Interviewer: The starting design is an antibody Fv against a bacterial tetratricopeptide repeat protein.

Starting design: VH: EVQLVESGGGLVKPGGSLKLSCAASGFTFSDYYMSWVRQTPEKRLEWVAMINGINGKQYYPDSVKGRFTISRDNAKNTLYLQMSSLRSEDTAMYYCARNTSLLTFGYWGQGTLVTVSA VL: DIQMTQSPASQSASLGESVTITCLASQTINSKLAWYQQKPGKSPQLLIYAASNLMDGVPSRFSGSGSGTKFSFKISSLQAEDFVSYYCQQYYTEYLTFGGGTKLEIK

Target: MYFPFVKAACLLFVLTLSHTPVLLGNGEVRRLLRAEVQLKNAKVYLRTGQPEKGLMLLNRSLAANPDSPESWYTRGLANFKLERHEEACQDWKKACQMEVNWCLGEEYSKAGKFCLSNETGSLE

Here is the predicted structure of the unmutated complex.
């Protein structure tokens, strides 16, 4: 989509953000678009074996838009690939608390031994 | 130490209502999905409600949807189950449970008995 | 709604033997299956998640396997305390369902 279509991007943005149409300010639209680009690029870094670069972009993406469960989940993946298990679990728990479908992710399920260590009572 | 203590069970007639409570301690209550799980006299387990810790979104199976309402008070560390239009098949031990991050049930209370009988 | 069919409903065995309990899902649930133990008069306790991963403190004589629709739970070298009830549970969706349970009895 060409940059001269900033007004068309605002209409697309309104249609993709909510069922109820809401007009966003120009600064907020730019911030959310930056966060989305950073998330997309971070996913490419994760797929290409560059999790530190991915993590750096996800930190920036979450600073620009902390209300994205996908960004939290993806940072969990980045932290897990870097063997930062506590941080990965915190990020995944955040995404799970935002929307239940993010509790059900396949990578999170596989990492459960690191994230569930204090989530049950002792056998007696 | 995580503790979950249920209360409010008892005998109720069909069509009646009952409100269960669960006092939670030993953890940051708002960090967890909480559930009610019941066990019938035939020893079958059935999940009957779940609630998100922060946004309060509620989840129910079809068997109780429209009749049961789960709620929580994060300031009081208390989970509730409002039951209405009760039927004999709702007779069960009702457990308060803390969901794990995978939506399994990691901690359970001791249960409170609900008997629905004419 | 995902139906979990657990078998057998009851099983007799002797100390030191091994037993296997199965759960069948009405559709694929990948590996999103848990196993619980329930002692008489107590609430259930989570033993296994993701079909095969033991929770901390669960003895190694317990194991789980399977993916897709068919799942097995095995207890090797049965101890006296193992003769209690066991349940599977799927968490493939937020509509959580349990198997019917298996009561294990000492012979």

How does it sit?

Designer: The structures and every shift in binding are computed, not measured. H: and L: mark the antibody's heavy and light chains, each numbered sequentially; target residues have no prefix.

The heavy-chain loops cover a largely helical stretch, with H:Tyr33 and H:Leu103 against Val100 and Cys103, and H:Leu102 against Tyr108. L:Lys32 forms a salt bridge with Glu106. The target's tail runs past H:Tyr107 onto the light-chain framework. This is our first template, the best design so far, on which substitutions are made.

Interviewer: Take H:p.Tyr32Phe + H:p.Thr100Ile + H:p.Ser101Tyr. H:Tyr32 grazes Gln97 and Glu119, H:Thr100 rests on Leu116 and Glu119, and H:Ser101 hydrogen-bonds to Tyr108 and Glu119. Is the change favourable?

Designer: It is predicted to be neutral, so the template stays. H:Tyr101 bonds to the backbone of Tyr108, Ser109 and Gly112, perhaps offsetting the lost serine bonds and looser packing at H:Ile100.

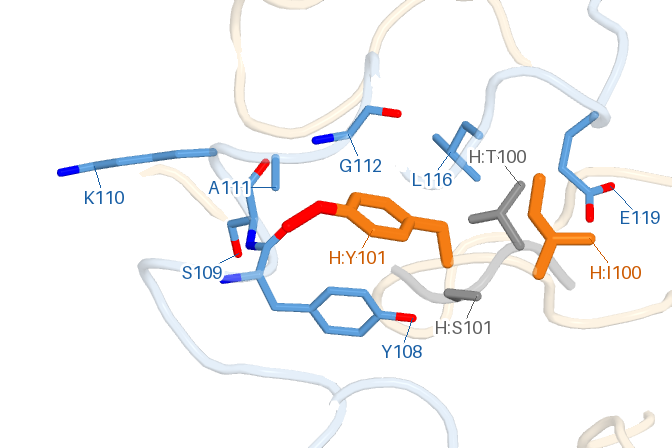
H:p.Thr100Ile + H:p.Ser101Tyr near Tyr108, Gly112 and Glu119, with old side chains gray, new ones orange and target residues blue. Each close-up shows one of several predicted models, with close polar atoms joined by dashes; a bond that most other predictions lack is treated as absent in the text.

Interviewer: Framework residue L:Tyr49 lies against Gly112, Lys113 and Leu116 and bonds to the Lys113 backbone, while L:Ala50 brushes Ser109. Does L:p.Tyr49Phe + L:p.Ala50Ser compromise recognition?

Designer: No, predicted recognition improves, and this becomes the template. Phenylalanine keeps the ring's packing, and serine bonds to the Ser109 backbone. A hydroxyl may be more useful there, though the two effects cannot be separated.

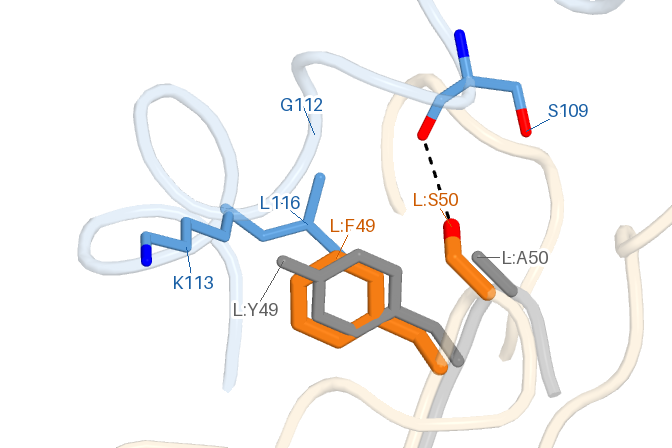
L:p.Tyr49Phe + L:p.Ala50Ser beside Ser109, Gly112, Lys113 and Leu116.

Interviewer: H:Ile54 in CDR-H2 skims Gln97, and H:Ser101 bonds to Tyr108 and Glu119. Is H:p.Ile54Tyr + H:p.Ser101Ala a gain, a loss or neutral?

Designer: Neutral in the prediction, and not kept. Alanine still meets Tyr108 but gives up the hydrogen bonds. H:Tyr54 may compensate by bonding to Asp67 and leaning on Met98.

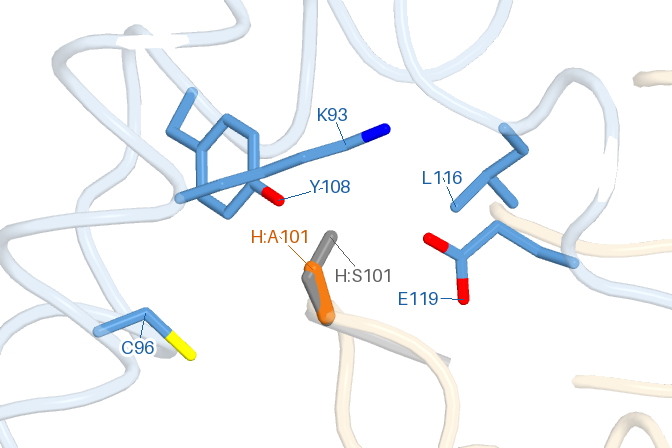
H:p.Ser101Ala with Tyr108 and Glu119.

Interviewer: H:Asn52 bonds to the Gln97 backbone, and H:Leu103 in CDR-H3 nestles against Val100, Cys103 and Leu104. Is H:p.Asn52His + H:p.Leu103Arg favourable?

Designer: No, predicted binding is far worse, and the template stands. No reliable pose emerges, so there are no new contacts to read. Forcing a charge onto a hydrophobic patch is a plausible cause, but the histidine may contribute.

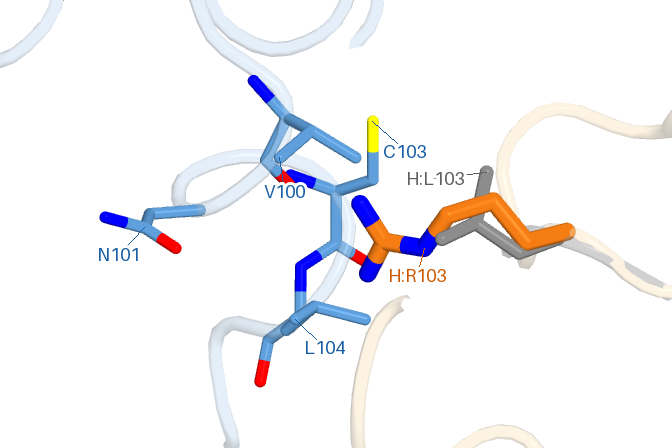
H:p.Leu103Arg laid onto the template's pose, beside Val100, Cys103 and Leu104.

Interviewer: H:p.Ile54Asn + H:p.Ser101Lys again replaces the isoleucine near Gln97 and the serine bonded to Tyr108 and Glu119. Does recognition suffer?

Designer: Yes, it is predicted to, so neither is kept. H:Asn54 remains marginal, while H:Lys101 forms a salt bridge with Glu119 and bonds to the Cys115 backbone. It also lies against Lys93, and the like charge may outweigh those additions.

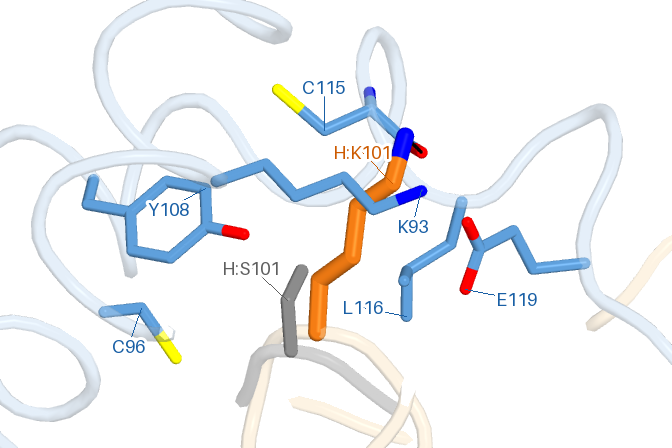
H:p.Ser101Lys among Lys93, Tyr108, Cys115 and Glu119.

Interviewer: In CDR-H3, H:Leu102 contacts Tyr108 and Leu116, H:Gly106 shares a backbone hydrogen bond with Gly121, and H:Tyr107 lies along Glu119 to Gly121. How would you label H:p.Leu102Ser + H:p.Gly106Trp + H:p.Tyr107Lys?

Designer: A predicted loss, leaving the template unchanged. Tryptophan engages Thr120, but serine hardly reaches the target and lysine finds no lasting partner. Removing packing from both helix and tail probably costs more than tryptophan returns.

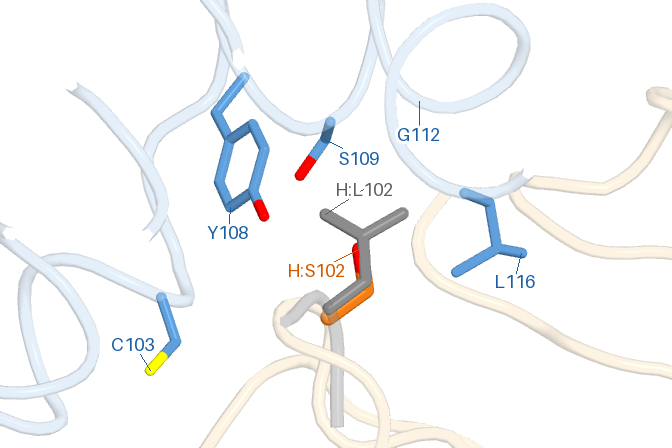
H:p.Leu102Ser with Cys103, Tyr108 and Leu116.

Interviewer: In CDR-L2, L:Ser50 bonds to the Ser109 backbone, and L:Met55 touches Leu116 and Thr120. Is L:p.Ser50Tyr + L:p.Met55Ala favourable?

Designer: Yes, favourable as modelled, and it becomes the template. Tyrosine spreads over Ser109 and Lys110 and hydrogen-bonds to Glu106, while alanine retains only Thr120. The ring's broader coverage of the helix may help, although neither substitution appears alone.

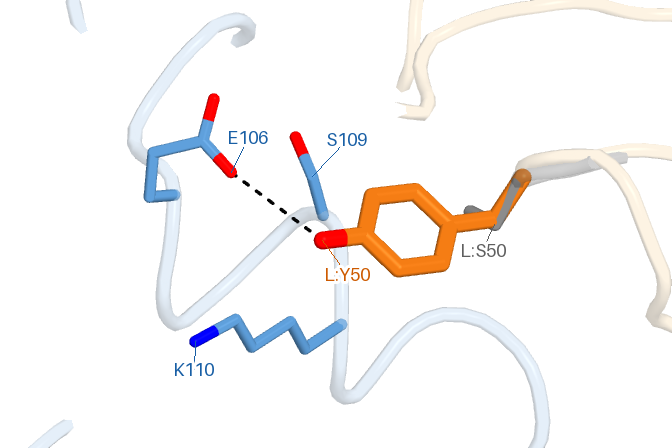
L:p.Ser50Tyr beside Glu106, Ser109 and Lys110.

Interviewer: H:Ile54 grazes Gln97, H:Tyr59 rests on Val100, and H:Gly106 bonds to Gly121. Does H:p.Ile54Arg + H:p.Tyr59Pro + H:p.Gly106Ile compromise recognition?

Designer: Yes, computed recognition declines, and the template stays. Neither arginine nor proline holds the target, and isoleucine trades the backbone bond for packing against Glu119 and Thr120. Introducing proline or removing glycine may also strain the antibody's backbone.

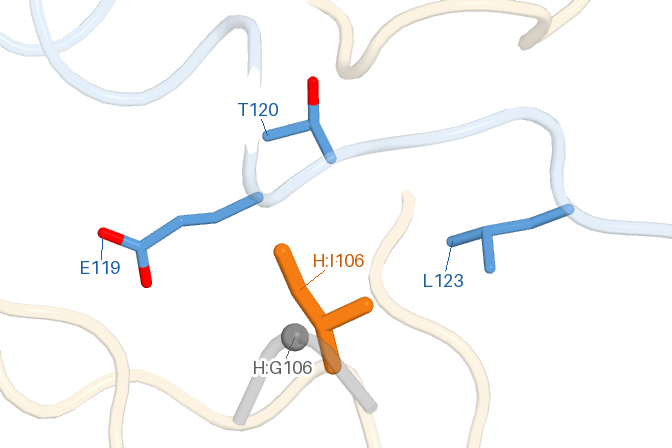
H:p.Gly106Ile with Glu119, Thr120 and Leu123.

Interviewer: H:Tyr107 covers Glu119 to Gly121, and L:Asn30 in CDR-L1 hydrogen-bonds to Glu106. Label H:p.Tyr107Asn + L:p.Asn30Tyr as gain, loss or neutral.

Designer: A loss in predicted binding, so it is set aside. Both new residues make only glancing contact, and L:Lys32 loses its salt bridge. A looser hold on the tail and on Glu106 could each be responsible.

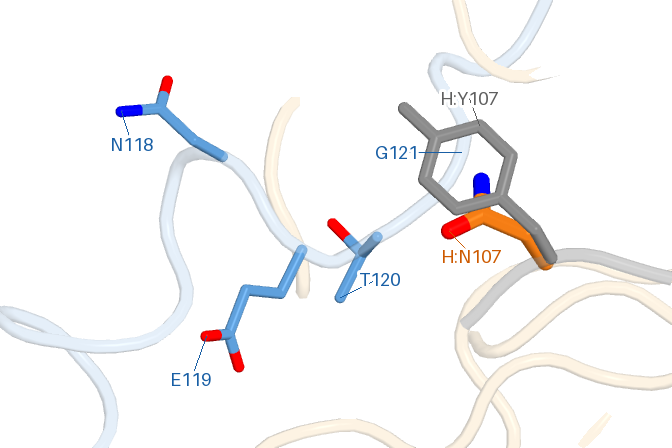
H:p.Tyr107Asn alongside Glu119, Thr120 and Gly121.

Interviewer: H:Tyr59 meets Val100, and L:Phe49 meets Gly112, Lys113 and Leu116. Is H:p.Tyr59Glu + L:p.Phe49Met favourable?

Designer: Neither favourable nor harmful in the prediction, and the template holds. Glutamate scarcely reaches Val100, and methionine keeps only Leu116. That suggests neither ring is essential.

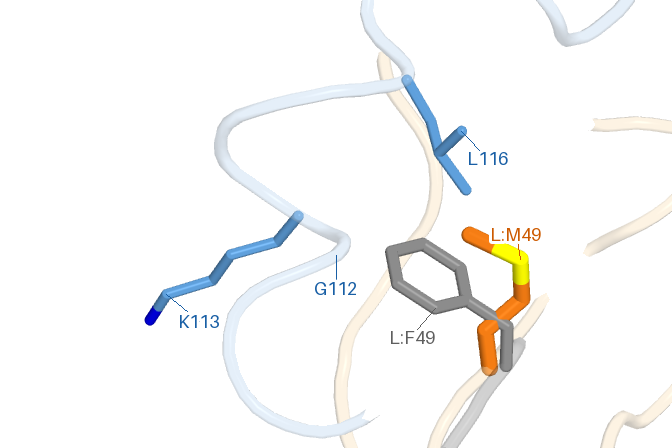
L:p.Phe49Met with Gly112, Lys113 and Leu116.

Interviewer: H:Asn52 bonds to the Gln97 backbone, while H:Arg98, at the base of CDR-H3, brushes Asn118 and Glu119. Does H:p.Asn52Thr + H:p.Arg98Val impair recognition?

Designer: Yes, modelled recognition is impaired, and the pair is dropped. Valine picks up Leu123, but threonine has no stable contact. It may be too short to replace the bond made by asparagine's amide.

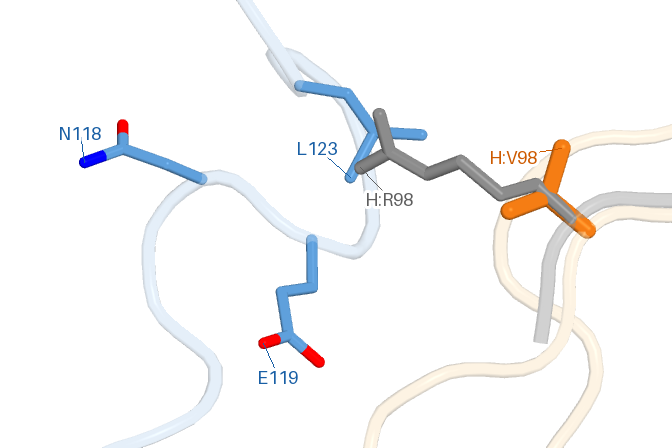
H:p.Arg98Val near Asn118, Glu119 and Leu123.

Interviewer: H:Ile54 skims Gln97; H:Leu102 contacts Tyr108, Ser109 and Leu116; H:Leu103 covers Val100, Cys103 and Leu104. Is H:p.Ile54Lys + H:p.Leu102Met + H:p.Leu103Met a gain, a loss or neutral?

Designer: A predicted gain, and all three enter the template. Lysine settles against Gln97, H:Met102 adds Gly112, and H:Met103 keeps the same partners. Flexible methionines may fit the helical surface better. However, the tail also exchanges heavy-chain hydrogen bonds for contacts with L:Phe49 and L:Asp56, so the cause is uncertain.

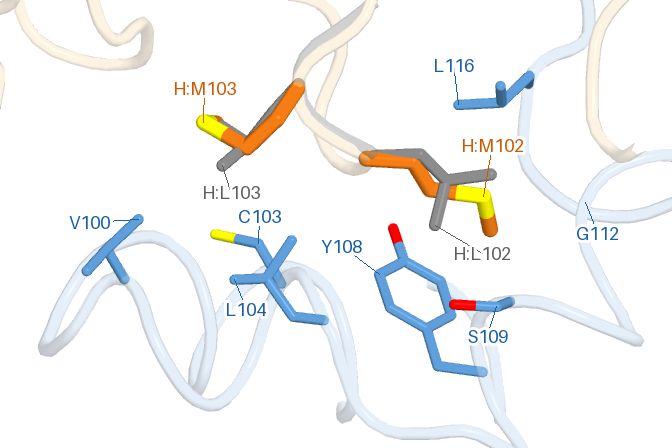
H:p.Leu102Met + H:p.Leu103Met with Val100, Leu104, Tyr108, Gly112 and Leu116.

Interviewer: L:Lys32 pairs with Glu106, bonds to the Leu104 backbone and touches Ser109. L:Ala55 rests on Thr120. Is L:p.Lys32Tyr + L:p.Ala55Val favourable?

Designer: No, it is computed to be unfavourable and is not kept. Tyrosine preserves the backbone bond but cannot supply the salt bridge, a likely cost. Valine still meets Thr120, though neighbouring light-chain residues lose their hold on it.

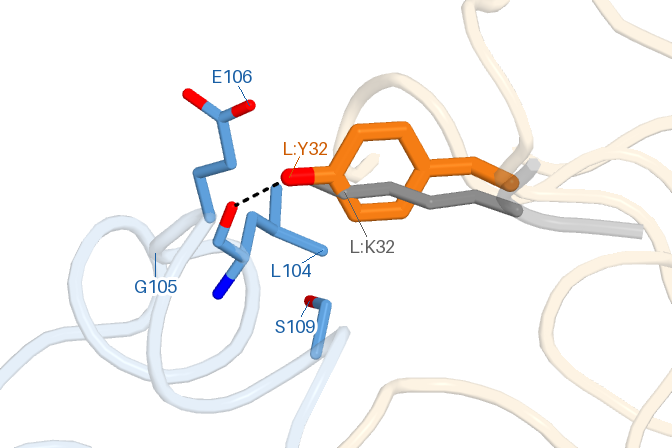
L:p.Lys32Tyr beside Leu104, Glu106 and Ser109.

Interviewer: H:Ser101 bonds to Tyr108 and Glu119, and L:Tyr91 in CDR-L3 grazes Leu104. Does H:p.Ser101Gly + L:p.Tyr91Thr compromise recognition?

Designer: Yes, predicted recognition falls, so the template remains. Glycine keeps only the backbone bond to Glu119, and threonine stays peripheral. Since the earlier alanine design is neutral, losing serine's hydroxyl seems an incomplete explanation. Lost Tyr108 packing, a floppier loop or the missing light-chain ring may matter.

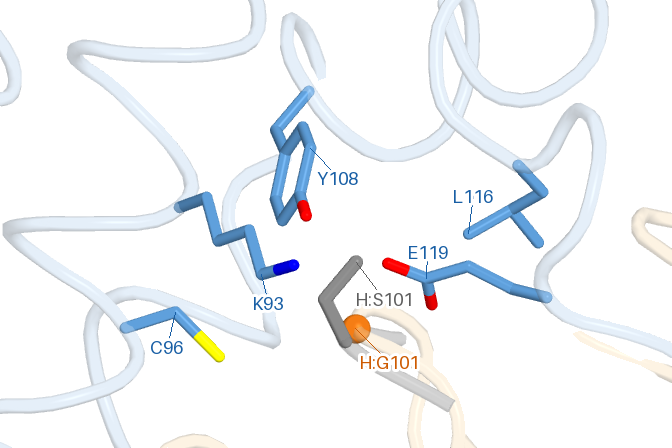
H:p.Ser101Gly with Tyr108 and Glu119.

Interviewer: H:Tyr33 in CDR-H1 presses against Cys96, Val100 and Cys103, bonding to the backbone of the first two. H:Asn55 bonds to the Met98 backbone. What label fits H:p.Tyr33Gly + H:p.Asn55Leu?

Designer: A large predicted loss, and the template stays. Glycine makes no lasting contact, and leucine touches Met98 without bonding. Removing a side chain that both fills space and hydrogen-bonds is probably costly, though the asparagine may matter too.

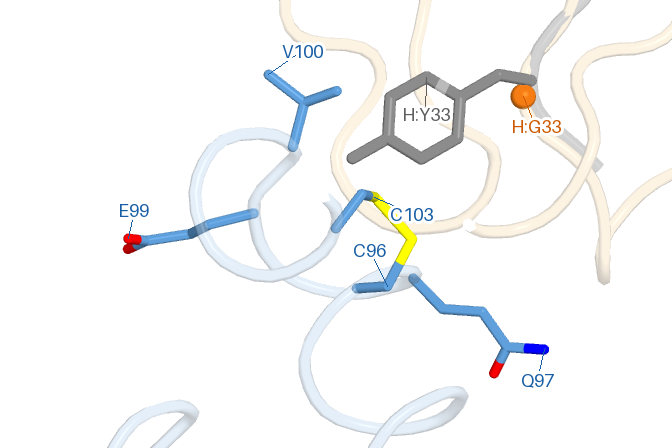
H:p.Tyr33Gly facing Cys96, Val100 and Cys103.

Interviewer: H:Asn55 bonds to Met98, H:Thr100 sits against Leu116 and Glu119, and L:Lys32 pairs with Glu106. Is H:p.Asn55Tyr + H:p.Thr100Arg + L:p.Lys32Tyr favourable?

Designer: No, it is strongly unfavourable as modelled, and is discarded. Arginine adds bonds to Thr120 and the Leu116 backbone, and H:Tyr55 contacts Leu17 and Met98. These apparently cannot replace the Met98 backbone bond, the salt bridge and L:Asn30's bond to Glu106, which all disappear.

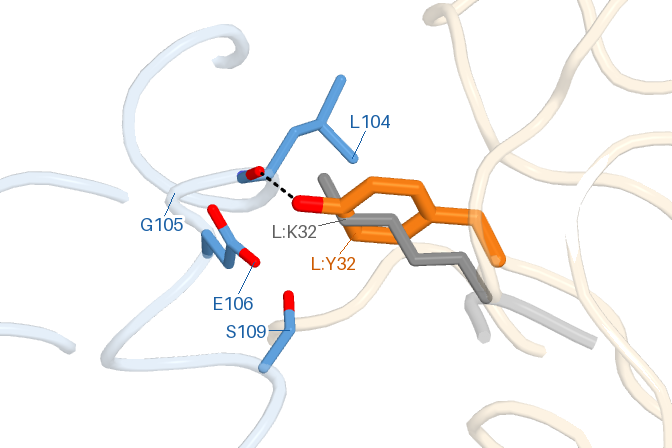
L:p.Lys32Tyr with Leu104, Gly105, Glu106 and Ser109.

Interviewer: H:Tyr107 lies on Glu119 and Gly121, while L:Tyr91 and L:Tyr92 brush Leu104. Does H:p.Tyr107Arg + L:p.Tyr91Leu + L:p.Tyr92Thr weaken recognition?

Designer: Yes, in the prediction, so none is kept. Arginine only skims Glu124, the light-chain replacements remain marginal, and framework bonds to Ser122 and Glu124 vanish. The heavy-chain ring may help position the tail.

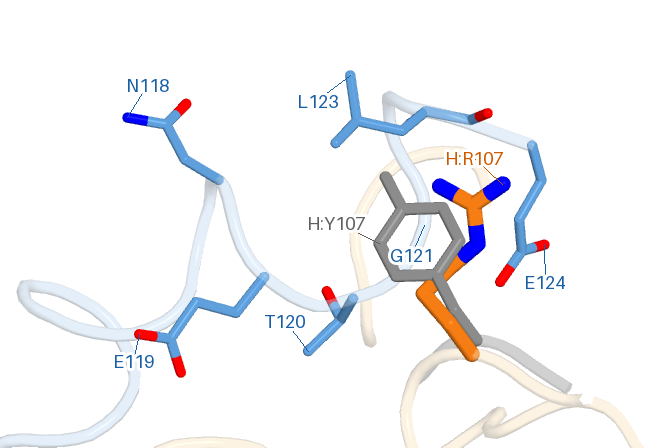
H:p.Tyr107Arg near Glu119, Gly121 and Glu124.

Interviewer: Which design is best overall?

Designer: The template carrying H:p.Ile54Lys + H:p.Leu102Met + H:p.Leu103Met + L:p.Tyr49Phe + L:p.Ala50Tyr + L:p.Met55Ala. It is predicted to bind far better than the start, with a confidently modelled interface. Here L:Tyr50 keeps its packing but no longer bonds to Glu106.

Final design: VH: EVQLVESGGGLVKPGGSLKLSCAASGFTFSDYYMSWVRQTPEKRLEWVAMINGKNGKQYYPDSVKGRFTISRDNAKNTLYLQMSSLRSEDTAMYYCARNTSMMTFGYWGQGTLVTVSA VL: DIQMTQSPASQSASLGESVTITCLASQTINSKLAWYQQKPGKSPQLLIFYASNLADGVPSRFSGSGSGTKFSFKISSLQAEDFVSYYCQQYYTEYLTFGGGTKLEIK

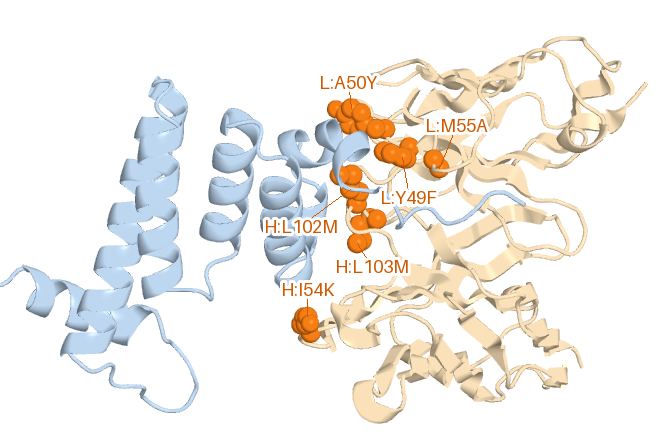
The whole final complex, with the target pale blue, the binder pale orange and side chains that differ from the start as orange spheres.

Interviewer: What does this target want from a binder?

Designer: The substitutions come in groups, so individual preferences are inferences. The predictions favour hydrophobic side chains along the helical surface from Val100 to Leu116, as in H:Met102, H:Met103 and L:Phe49, plus the L:Tyr50 ring over Ser109 and Lys110, paired with a small L:Ala55.

Around that core, they favour H:Tyr33, H:Asn52 and H:Asn55 for hydrogen bonds to the target's backbone, positive L:Lys32 and polar L:Asn30 facing Glu106, and aromatic H:Tyr107 against the tail. H:Ser101 has some latitude, with alanine and tyrosine in neutral designs but lysine and glycine in poorer ones.

They disfavour charging the Val100 patch, stripping side chains from the core, and giving up the Glu106 salt bridge or the CDR-H2 bonds to the backbone, even for new contacts elsewhere.